Mutations in an antibody Fv directed at a carrier domain-containing protein

The binder covered a largely helical surface, with adjoining loops, on a carrier domain-containing protein from Hyphomicrobiales. All structures and binding effects described here were predicted by computation, and none was measured.

Target sequence: METFELLKSTIVEISDVDPSEIAPDSKLVDMNLVSLDYVSIQVAVKRKYGIQIDLGELEKQNLVTINDFANYISTLRQ

Starting Fv: VH: QVQLKESGPGLVAPSQSLSITCTVSGFPLRKYNVHWVRQPPGKGLEWLGIITRLGDKFYDSALMSRLSISKDNSKSQVFLKMNSLQSTDTAMYYCASTRNLQTGADNYWGQGTLVTVSA VL: DVLMTQTPLSLPVSLGDQASISCRSSQILTAPWIQVVLEWYLQKPGQSPKLLIYKVSDRASGVPDRFSGSGSGTDFTLKISGVEAEDLGVYYCFQVFYTSLTFGGGTQLEIK

Structure prediction before any mutation:
């Protein structure tokens, strides 16, 4: 929940995506994010939680939904 | 009416620093990404870097040690600084805006400012 | 760094011809969940560049439908059906896929 809301707010701030169209089961591919957008998310996560997402490892995780991304980030917080 | 306007020094001596200001009007700067792009005379476009609407900065990897981009949202200004100029830095310098990186929404360019690096 | 190679460097045409401009990247422009953004710009003499195509094939606002973009992976193409005088100038591709964004070297479209 908390991590999902961080991702949602960051995506809204870097794109034209309507916040009402972003749900945990929304697909990452439908967010139309470029690589720089994922670096912006990396910065936001580091600012909020003090962890550095490894974007190379991210590609290996086979993430589909925003909730998948949020869960992955939560595993790194442990 | 949307406008971006670059203001720079014109002529700069080698080894000096370049400072260019991009002043925007007609849109709130905080909602837009701003690229810096240059074009040496008779040559193609070269991307220098970007400051995102979130304030994050990214630079061309070959130039990043000499570049700094910043902005002041309240003044609607974006700044480019480049150190250690050489004659190969002679170019027309542009700022260009976009609302987001994946679409062509609100893609606006300044008219450019020529910077000549000469003894 | 990603190198974007455009061919041809110069493309002489007669008005009304079809024109085709190629852009090839040194690295593949596709990955899971990352949006592929390959743009095309036209720079007319003495003017700033103007966006024609984004996301490989989407026309920017006000761009005539005689302009079409296509491609994937490493190979991208801009086609102009029925070239008009206002289309003359230098065309650039621009990749917005990697974190260091790069232009192609340019293709000059000119009258025979």
């Amino acid at each position: 929940m908390e991590t999902f809301e961080l991702l949602k707010s960051t995506i809204v701030e870097i794109s034209d995506v309507d916040p009402s169209e972003i749900a945990p089961d929304s697909k990452l591919v439908d967010m139309n994010l470029v690589s720089l957008d994922y670096v912006s998310i990396q910065v936001a996560v580091k600012r909020k939680y003090g962890i550095q997402i490894d974007l190379g490892e991210l590609e290996k995780q086979n993430l589909v939904t925003i909730n998948d991304f949020a869960n992955y980030i939560s595993t790194l917080r442990q | 009416q949307v406008q971006l306007k670059e203001s720079g020094p014109g002529l700069v001596a080698p080894s000096q620093s370049l400072s260019i200001t991009c002043t925007v009007s007609g849109f709130p700067l905080r909602k837009y990404n701003v690229h810096w792009v240059r074009q040496p005379p008779g040559k193609g476009l070269e991307w220098l870097g970007i400051i995102t609407r979130l304030g994050d900065k990214f630079y061309d990897s070959a130039l990043m040690s000499r570049l700094s981009i910043s902005k002041d949202n309240s003044k609607s200004q974006v700044f480019l600084k480049m150190n250690s100029l050489q004659s190969t830095d002679t170019a027309m310098y542009y700022c260009a805006s976009t609302r987001n990186l994946q679409t062509g929404a609100d893609n606006y360019w300044g008219q450019g400012t020529l910077v000549t690096v000469s003894a | 760094d990603v190198l974007m190679t455009q061919t041809p460097l110069s493309l002489p045409v007669s008005l009304g011809d079809q024109a085709s401009i190629s852009c090839r990247s040194s690295q593949i422009l596709t990955a899971p969940w990352i949006q592929v953004v390959l743009e095309w710009y036209l720079q007319k003499p003495g003017q700033s560049p103007k966006l024609l195509i984004y996301k490989v094939s989407d026309r920017a606002s006000g761009v005539p439908d005689r302009f079409s973009g296509s491609g994937s992976g490493t190979d991208f193409t801009l086609k102009i059906s029925g070239v008009e005088a206002e289309d003359l100038g230098v065309y650039y591709c621009f990749q917005v896929f990697y974190t260091s964004l790069t232009f192609g070297g340019g293709t000059q479209l000119e009258i025979k």

Residues were numbered sequentially along each chain, not by an antibody scheme. Each mutant was made from, and compared with, the parent sequence, meaning the best design up to that point.

Mutant 1. The heavy-chain mutations were D to V at position 56 (CDR-H2) and R to N at position 99 (CDR-H3). D56 had hydrogen-bonded to target S40, and R99 had grazed target D16. What the pair produced was weaker predicted binding, and the parent sequence was kept. V56 lay against target S40 and V43, while N99 hydrogen-bonded to target D16. Both mutations removed a charge and valine lost the bond to serine, so either could have been responsible.

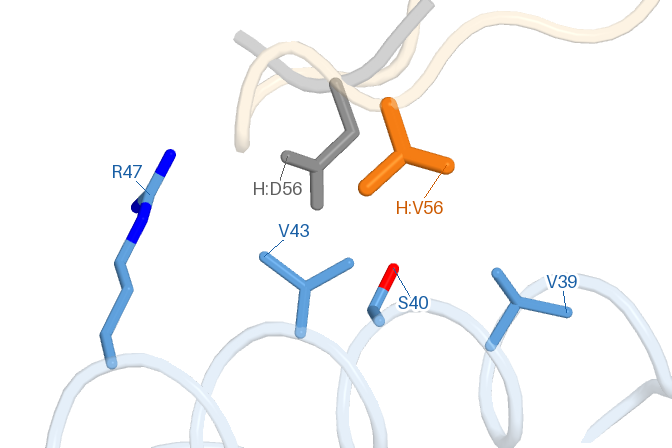
Heavy-chain D to V at position 56 with target V39, S40, V43 and R47; close-ups show the old side chain gray, the new one orange and target residues blue. In every panel, a dashed line is a polar contact in that particular model; only those that persist from model to model count as bonds in the text.

Mutant 2. Heavy-chain R to K at position 53 (CDR-H2) was combined with light-chain A to S at position 31 (CDR-L1). R53 had hydrogen-bonded to the target E13 backbone and rested on target I14; A31 had no stable contact. So edited, the binder was predicted to bind more strongly, and it became the parent sequence. K53 bonded to the backbones of target E13 and I14 and formed a salt bridge with target D16. S31 stayed off the target, making the better-placed positive charge the likelier cause.

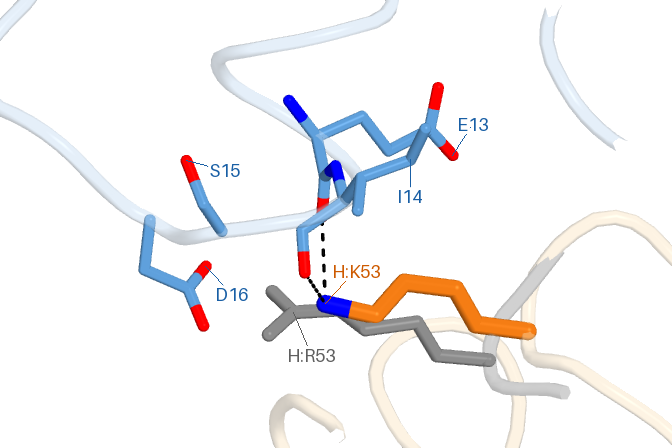
Heavy-chain R to K at position 53 with target E13, I14, S15 and D16.

Mutant 3. Heavy-chain D to E at position 56 accompanied light-chain Y to S at position 98 (CDR-L3). D56 had bonded to target S40 and contacted V43, while Y98 had only brushed target S35. Predicted binding was essentially preserved, and the parent sequence stayed. E56 kept both the charge and the hydrogen bond, and S98 remained marginal, so little had apparently been lost.

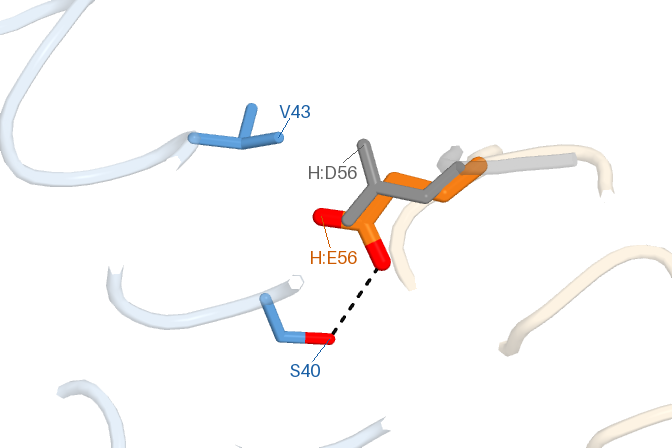
Heavy-chain D to E at position 56 with target S40 and V43.

Mutant 4. The mutations were heavy-chain I to L at position 50 (CDR-H2) and light-chain Y to H at position 98. The old residues had lightly touched target L36 and S35, respectively. The pair pushed predicted binding basically nowhere and was not retained. L50 still skimmed target L36, and H98 skimmed target S35 and L36. Such peripheral contacts probably contributed little in this parent sequence.

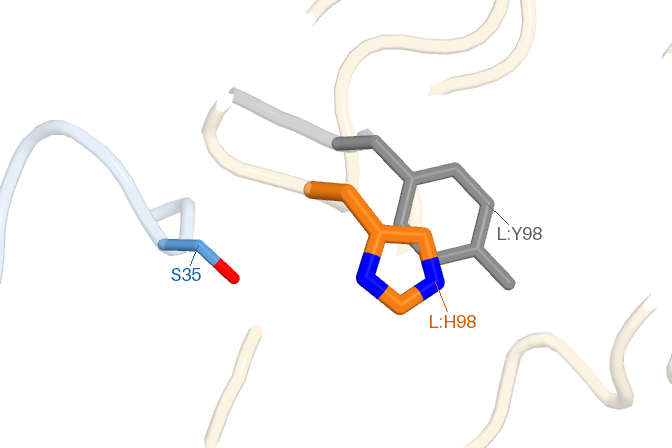
Light-chain Y to H at position 98 with target S35.

Mutant 5. Heavy-chain Q to H at position 102 (CDR-H3) was paired with light-chain P to V at position 32 (CDR-L1). Q102 had rested against target S15 and N32, and P32 had grazed target V29. The result was much tighter predicted binding, and both mutations entered the parent sequence. H102 hydrogen-bonded to the target N32 backbone, while V32 remained marginal. Heavy-chain D56 gained a salt bridge with target R47. Light-chain Y98 settled against target S35 and took over a backbone hydrogen bond from light-chain F97, while light-chain I34 and T99 lost contact with target V34 and L36, respectively. The interface seemed to have resettled, and neither mutation could be credited alone.

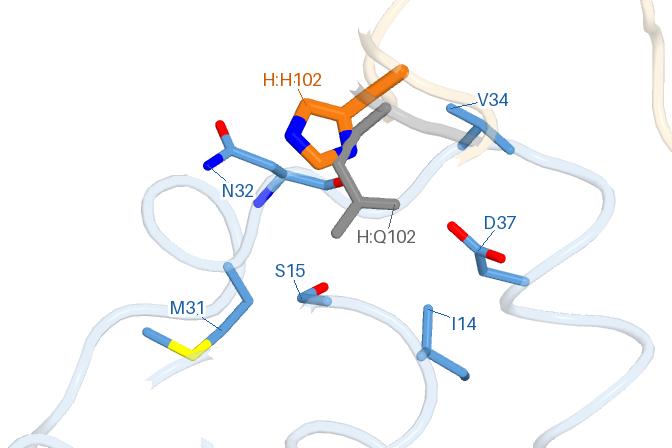
Heavy-chain Q to H at position 102 with target I14, S15, M31, N32, V34 and D37.

Mutant 6. Heavy-chain D to F at position 56 was combined with light-chain Y to S at position 98. D56 had contacted target V43 and paired with R47; Y98 had lain against target S35, V39 and L55. This binder was expected to bind less strongly and was set aside. F56 contacted target S40, V43 and R47 but could form no salt bridge. S98 kept only the backbone hydrogen bond to target S35. Serine had been tolerated in mutant 3, but the ring it replaced now had contacts to lose, so both mutations may have been costly.

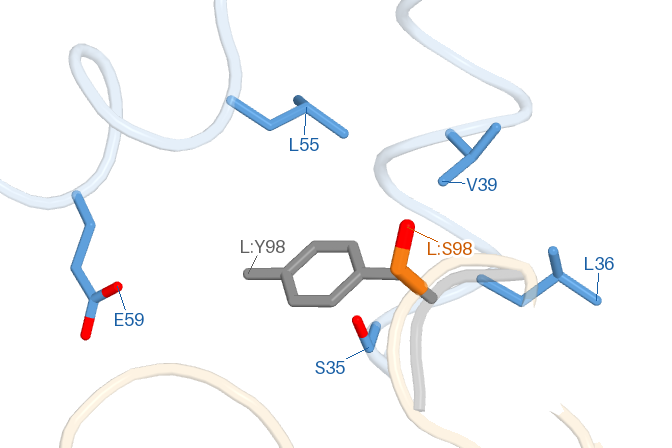
Light-chain Y to S at position 98 with target S35, L36, V39, L55 and E59.

Mutant 7. The mutations were heavy-chain F to Y at position 58 (CDR-H2) and light-chain I to V at position 34 (CDR-L1). F58 had covered target L36 and V39, and I34 had met target S35 and Y38. Modelled binding was roughly preserved, leaving the parent sequence in place. Both replacements kept those contacts, and the valine also reached target V34, although heavy-chain I50 lost its contact with target L36. Retaining an aromatic ring and a branched aliphatic side chain apparently sufficed.

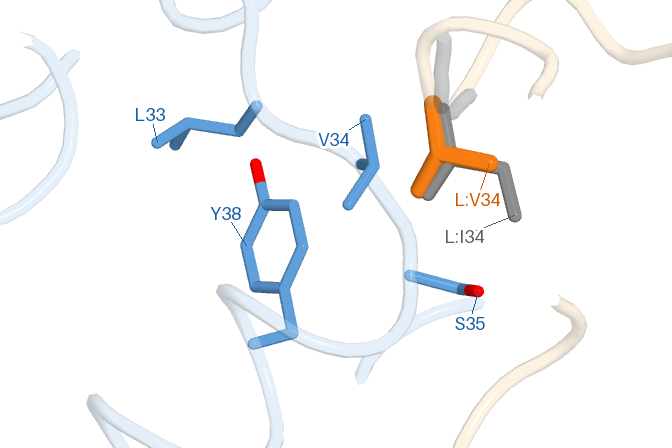
Light-chain I to V at position 34 with target L33, V34, S35 and Y38.

Mutant 8. The heavy-chain mutations were K to D at position 53 and D to S at position 56. The old residues had formed salt bridges with target D16 and R47, respectively, and K53 had also bonded to the target backbone. Together the mutations pushed predicted binding sharply downward, and they were dropped. D53 put a negative charge close to target E13, and S56 scarcely reached target V43. Repulsion and the loss of both bridges probably outweighed new light-chain contacts with target L28 and N32.

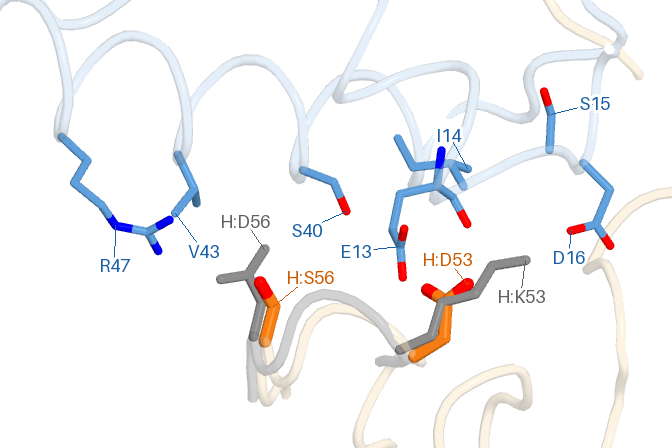
Heavy-chain K to D at position 53 and D to S at position 56 with target E13, I14, S15, D16, S40, V43 and R47.

Mutant 9. Heavy-chain R to N at position 30 (CDR-H1) accompanied light-chain Y to F at position 98. R30 had made no lasting contact, whereas Y98 had engaged target S35, V39 and L55. What the pair produced was nearly unaltered predicted binding, and the parent sequence stood. N30 stayed clear of the target, F98 reproduced the tyrosine's contacts, and light-chain W33 gained a hydrogen bond to target E59. The hydroxyl at position 98 therefore seemed dispensable.

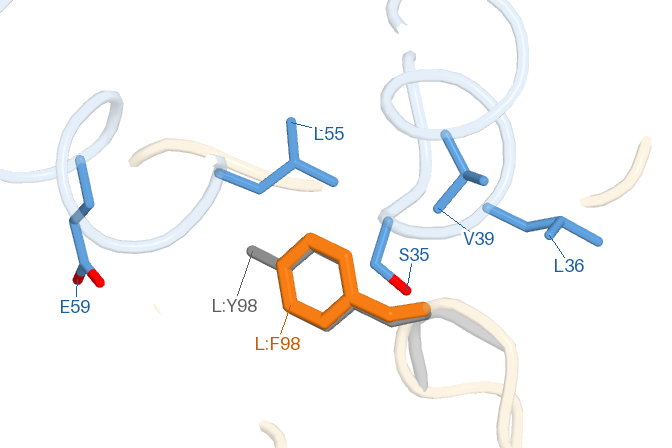
Light-chain Y to F at position 98 with target S35, L36, V39, L55 and E59.

Mutant 10. Heavy-chain I to M at position 50 was paired with light-chain V to P at position 96 (CDR-L3). I50 had rested on target L36, and V96 had brushed target S35 and L36. The edited binder was predicted to bind far less strongly and was discarded. M50 still met target L36, while P96 grazed target V34. Despite some new contacts elsewhere, light-chain Y98 lost its hold on target S35, and light-chain Q35 its packing against target L33. Proline may have distorted CDR-L3, though a cost from methionine was not excluded.

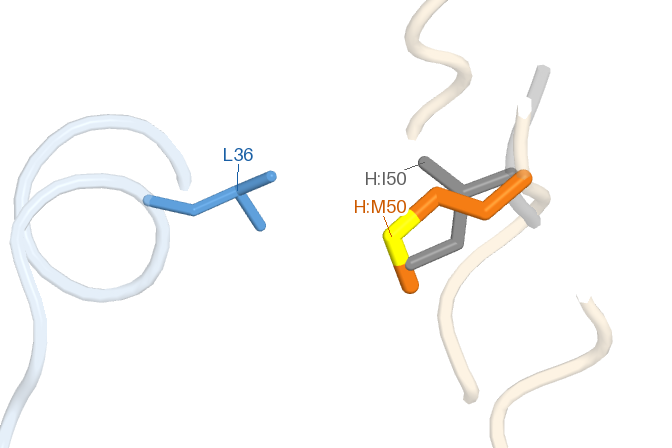
Heavy-chain I to M at position 50 with target L36.

Mutant 11. The mutations were heavy-chain L to F at position 54 (CDR-H2) and light-chain V to G at position 37 (CDR-L1). L54 had lain against target E13 and I14, and V37 against target V34. Predicted binding was greatly diminished, and neither was carried forward. F54 additionally reached target S40, but G37 hardly touched target V34, and heavy-chain K53 and D56 both lost their salt bridges. The larger ring may have displaced its charged neighbours, while glycine may have loosened CDR-L1.

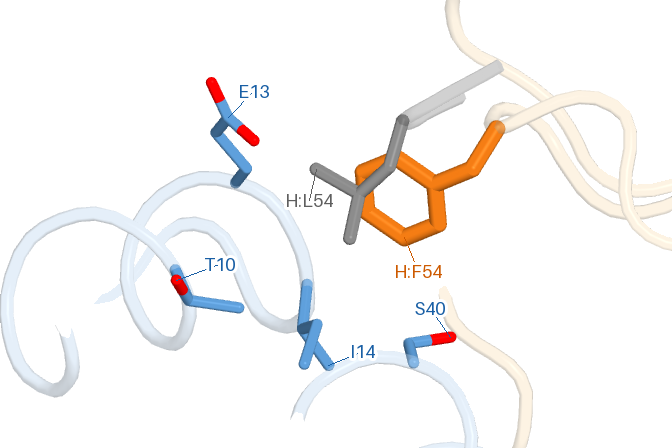
Heavy-chain L to F at position 54 with target T10, E13, I14 and S40.

Mutant 12. Heavy-chain R to S at position 99 was combined with light-chain Y to E at position 98. In this parent sequence R99 had formed a salt bridge with target D16, and Y98 had contacted target S35, V39 and L55. The pair moved computed binding downward and was not kept. S99 only skimmed target I14 and D16, and E98 retained just the backbone bond to target S35. Losing the charge pair, the ring's nonpolar contacts or both could explain the decline.

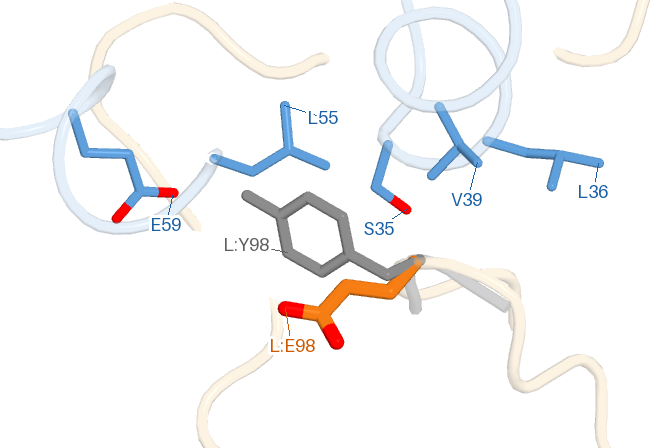
Light-chain Y to E at position 98 with target S35, L36, V39, L55 and E59.

Mutant 13. The heavy-chain mutations were K to R at position 53 and N to Q at position 100 (CDR-H3). K53 had bonded to target E13, I14 and D16, and N100 had grazed target I14, S15 and D16. They left predicted binding about the same, and the parent sequence remained. Q100 was still peripheral. R53 lacked the bond to the target I14 backbone but, unlike the starting arginine, formed the salt bridge with target D16. That bridge thus seemed more important than which basic residue supplied it.

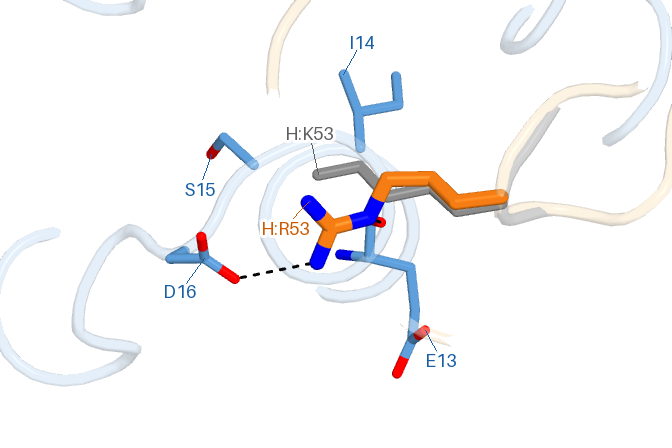
Heavy-chain K to R at position 53 with target E13, I14, S15 and D16.

Mutant 14. The heavy-chain mutations were I to L at position 50 and L to G at position 101 (CDR-H3). Both old residues had contacted target L36, and L101 had also covered target V34. This binder was expected to bind less strongly and was not adopted. L50 and G101 made only glancing contacts, heavy-chain F58 lost target L36, and heavy-chain K53 lost its bonds to target I14 and D16. Because L50 had been tolerated in mutant 4, albeit in an earlier parent sequence, removal of the nonpolar side chain at 101 was the likelier cause.

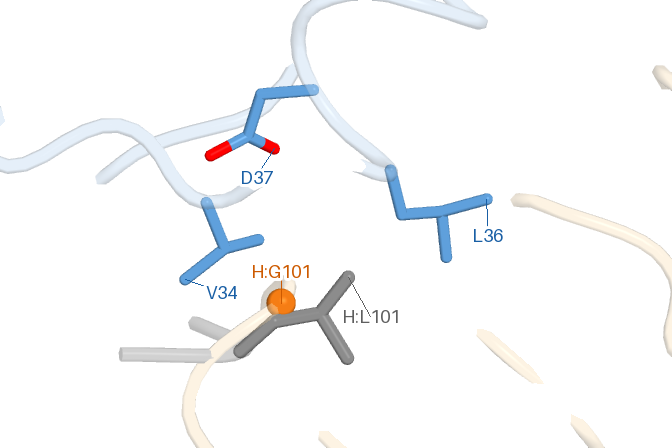
Heavy-chain L to G at position 101 with target V34, L36 and D37.

Mutant 15. The heavy-chain mutations were I to R at position 50 and D to L at position 56. I50 had rested on target L36, and D56 had met target V43 and R47. Modelled binding was severely diminished, so the parent sequence was retained. R50 lay against target L36, L56 contacted target S40 and V43 without a salt bridge, and heavy-chain K53 lost its bond to the target E13 backbone. A charge beside a nonpolar patch probably compounded the loss of the acid.

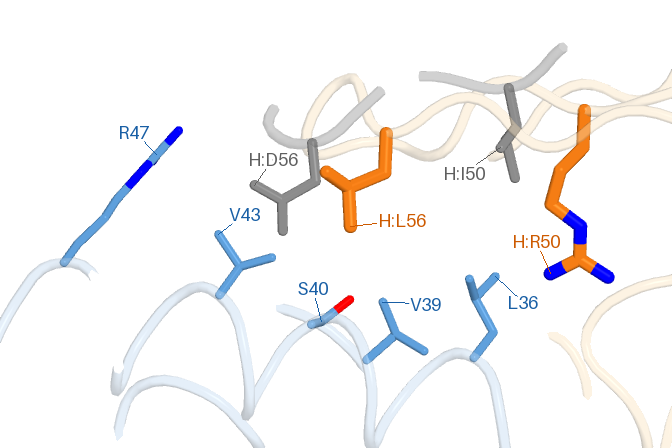
Heavy-chain D to L at position 56 and I to R at position 50 with target L36, V39, S40, V43 and R47.

Mutant 16. Heavy-chain L to D at position 54 accompanied light-chain V to T at position 96. L54 had covered target E13 and I14, and V96 had lightly touched target S35 and L36. The pair pushed predicted binding steeply downward and was dropped. D54 sat near the like-charged target E13, T96 grazed target V34, and the salt bridges from heavy-chain K53 and D56 disappeared. Repulsion and lost packing were plausible causes, although both mutants altering light-chain V96 fared badly, so that position may also have mattered.

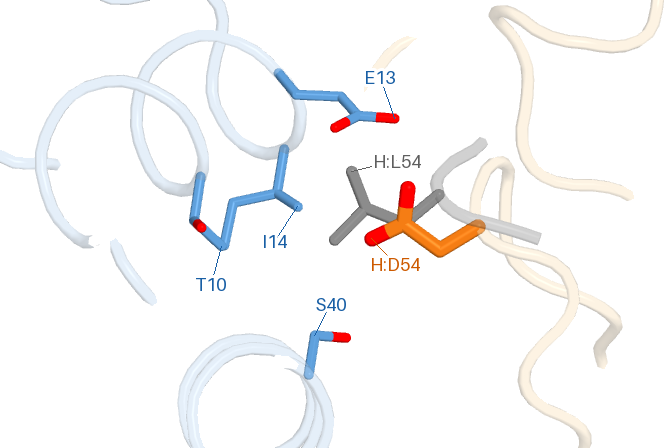
Heavy-chain L to D at position 54 with target T10, E13, I14 and S40.

Mutant 17. Heavy-chain F to Y at position 58 was paired with light-chain W to Y at position 33 (CDR-L1). F58 had contacted target L36 and V39, and W33 had spanned target Y38, L58 and E59. What they produced was essentially unaltered predicted binding, and the parent sequence was kept. Heavy-chain Y58 preserved its contacts. Light-chain Y33 lost target L58 but kept Y38 and E59 and hydrogen-bonded to the E59 backbone. That bond may have offset the smaller ring and some packing lost by heavy-chain I50 and light-chain Q35.

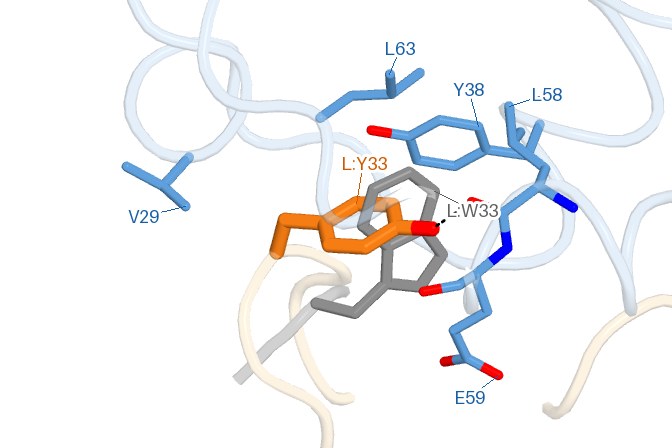
Light-chain W to Y at position 33 with target V29, Y38, L58, E59 and L63.

The best design was mutant 5, which was predicted to bind far better than the starting Fv, with a confidently modelled interface. It carried heavy-chain K53 and H102 and light-chain S31 and V32.

Final Fv: VH: QVQLKESGPGLVAPSQSLSITCTVSGFPLRKYNVHWVRQPPGKGLEWLGIITKLGDKFYDSALMSRLSISKDNSKSQVFLKMNSLQSTDTAMYYCASTRNLHTGADNYWGQGTLVTVSA VL: DVLMTQTPLSLPVSLGDQASISCRSSQILTSVWIQVVLEWYLQKPGQSPKLLIYKVSDRASGVPDRFSGSGSGTDFTLKISGVEAEDLGVYYCFQVFYTSLTFGGGTQLEIK

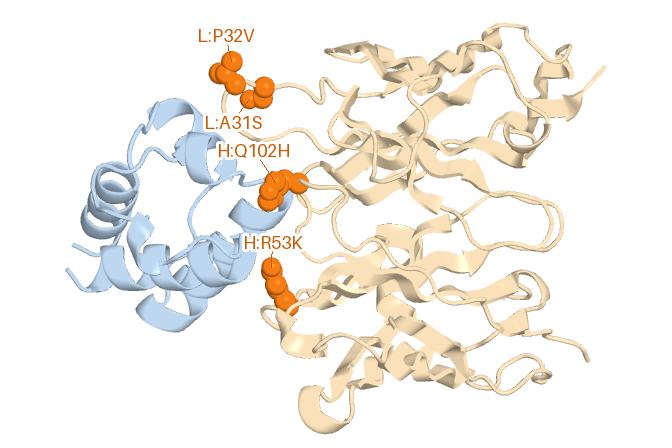
The whole final complex, with the target pale blue, the binder pale orange and side chains differing from the start as orange spheres.

The predictions favored a nonpolar core flanked by complementary charges, although the paired mutations left individual contributions uncertain. On the heavy chain, they favored K or R at 53 and R at 99 facing target D16, an acid at 56 near target S40 and R47, and leucine at 54 over target I14. Target V34, L36 and V39 were best covered by aliphatic heavy-chain residues at 50 and 101 and F or Y at 58. Heavy-chain H102, bonded to the target N32 backbone, arrived together with light-chain V32 in the largest predicted gain.

On the light chain, the predictions favored W or Y at 33 and I or V at 34 against target Y38, valine at 37 against target V34, and Y or F at 98 over target S35, V39 and L55. Light-chain Q35 added a backbone bond to target L33. The predictions disfavored mutants with acids near target E13, an uncharged residue at heavy-chain 56, arginine beside target L36, a bulky ring at heavy-chain 54, glycine in place of a nonpolar contact, or proline or threonine at light-chain 96.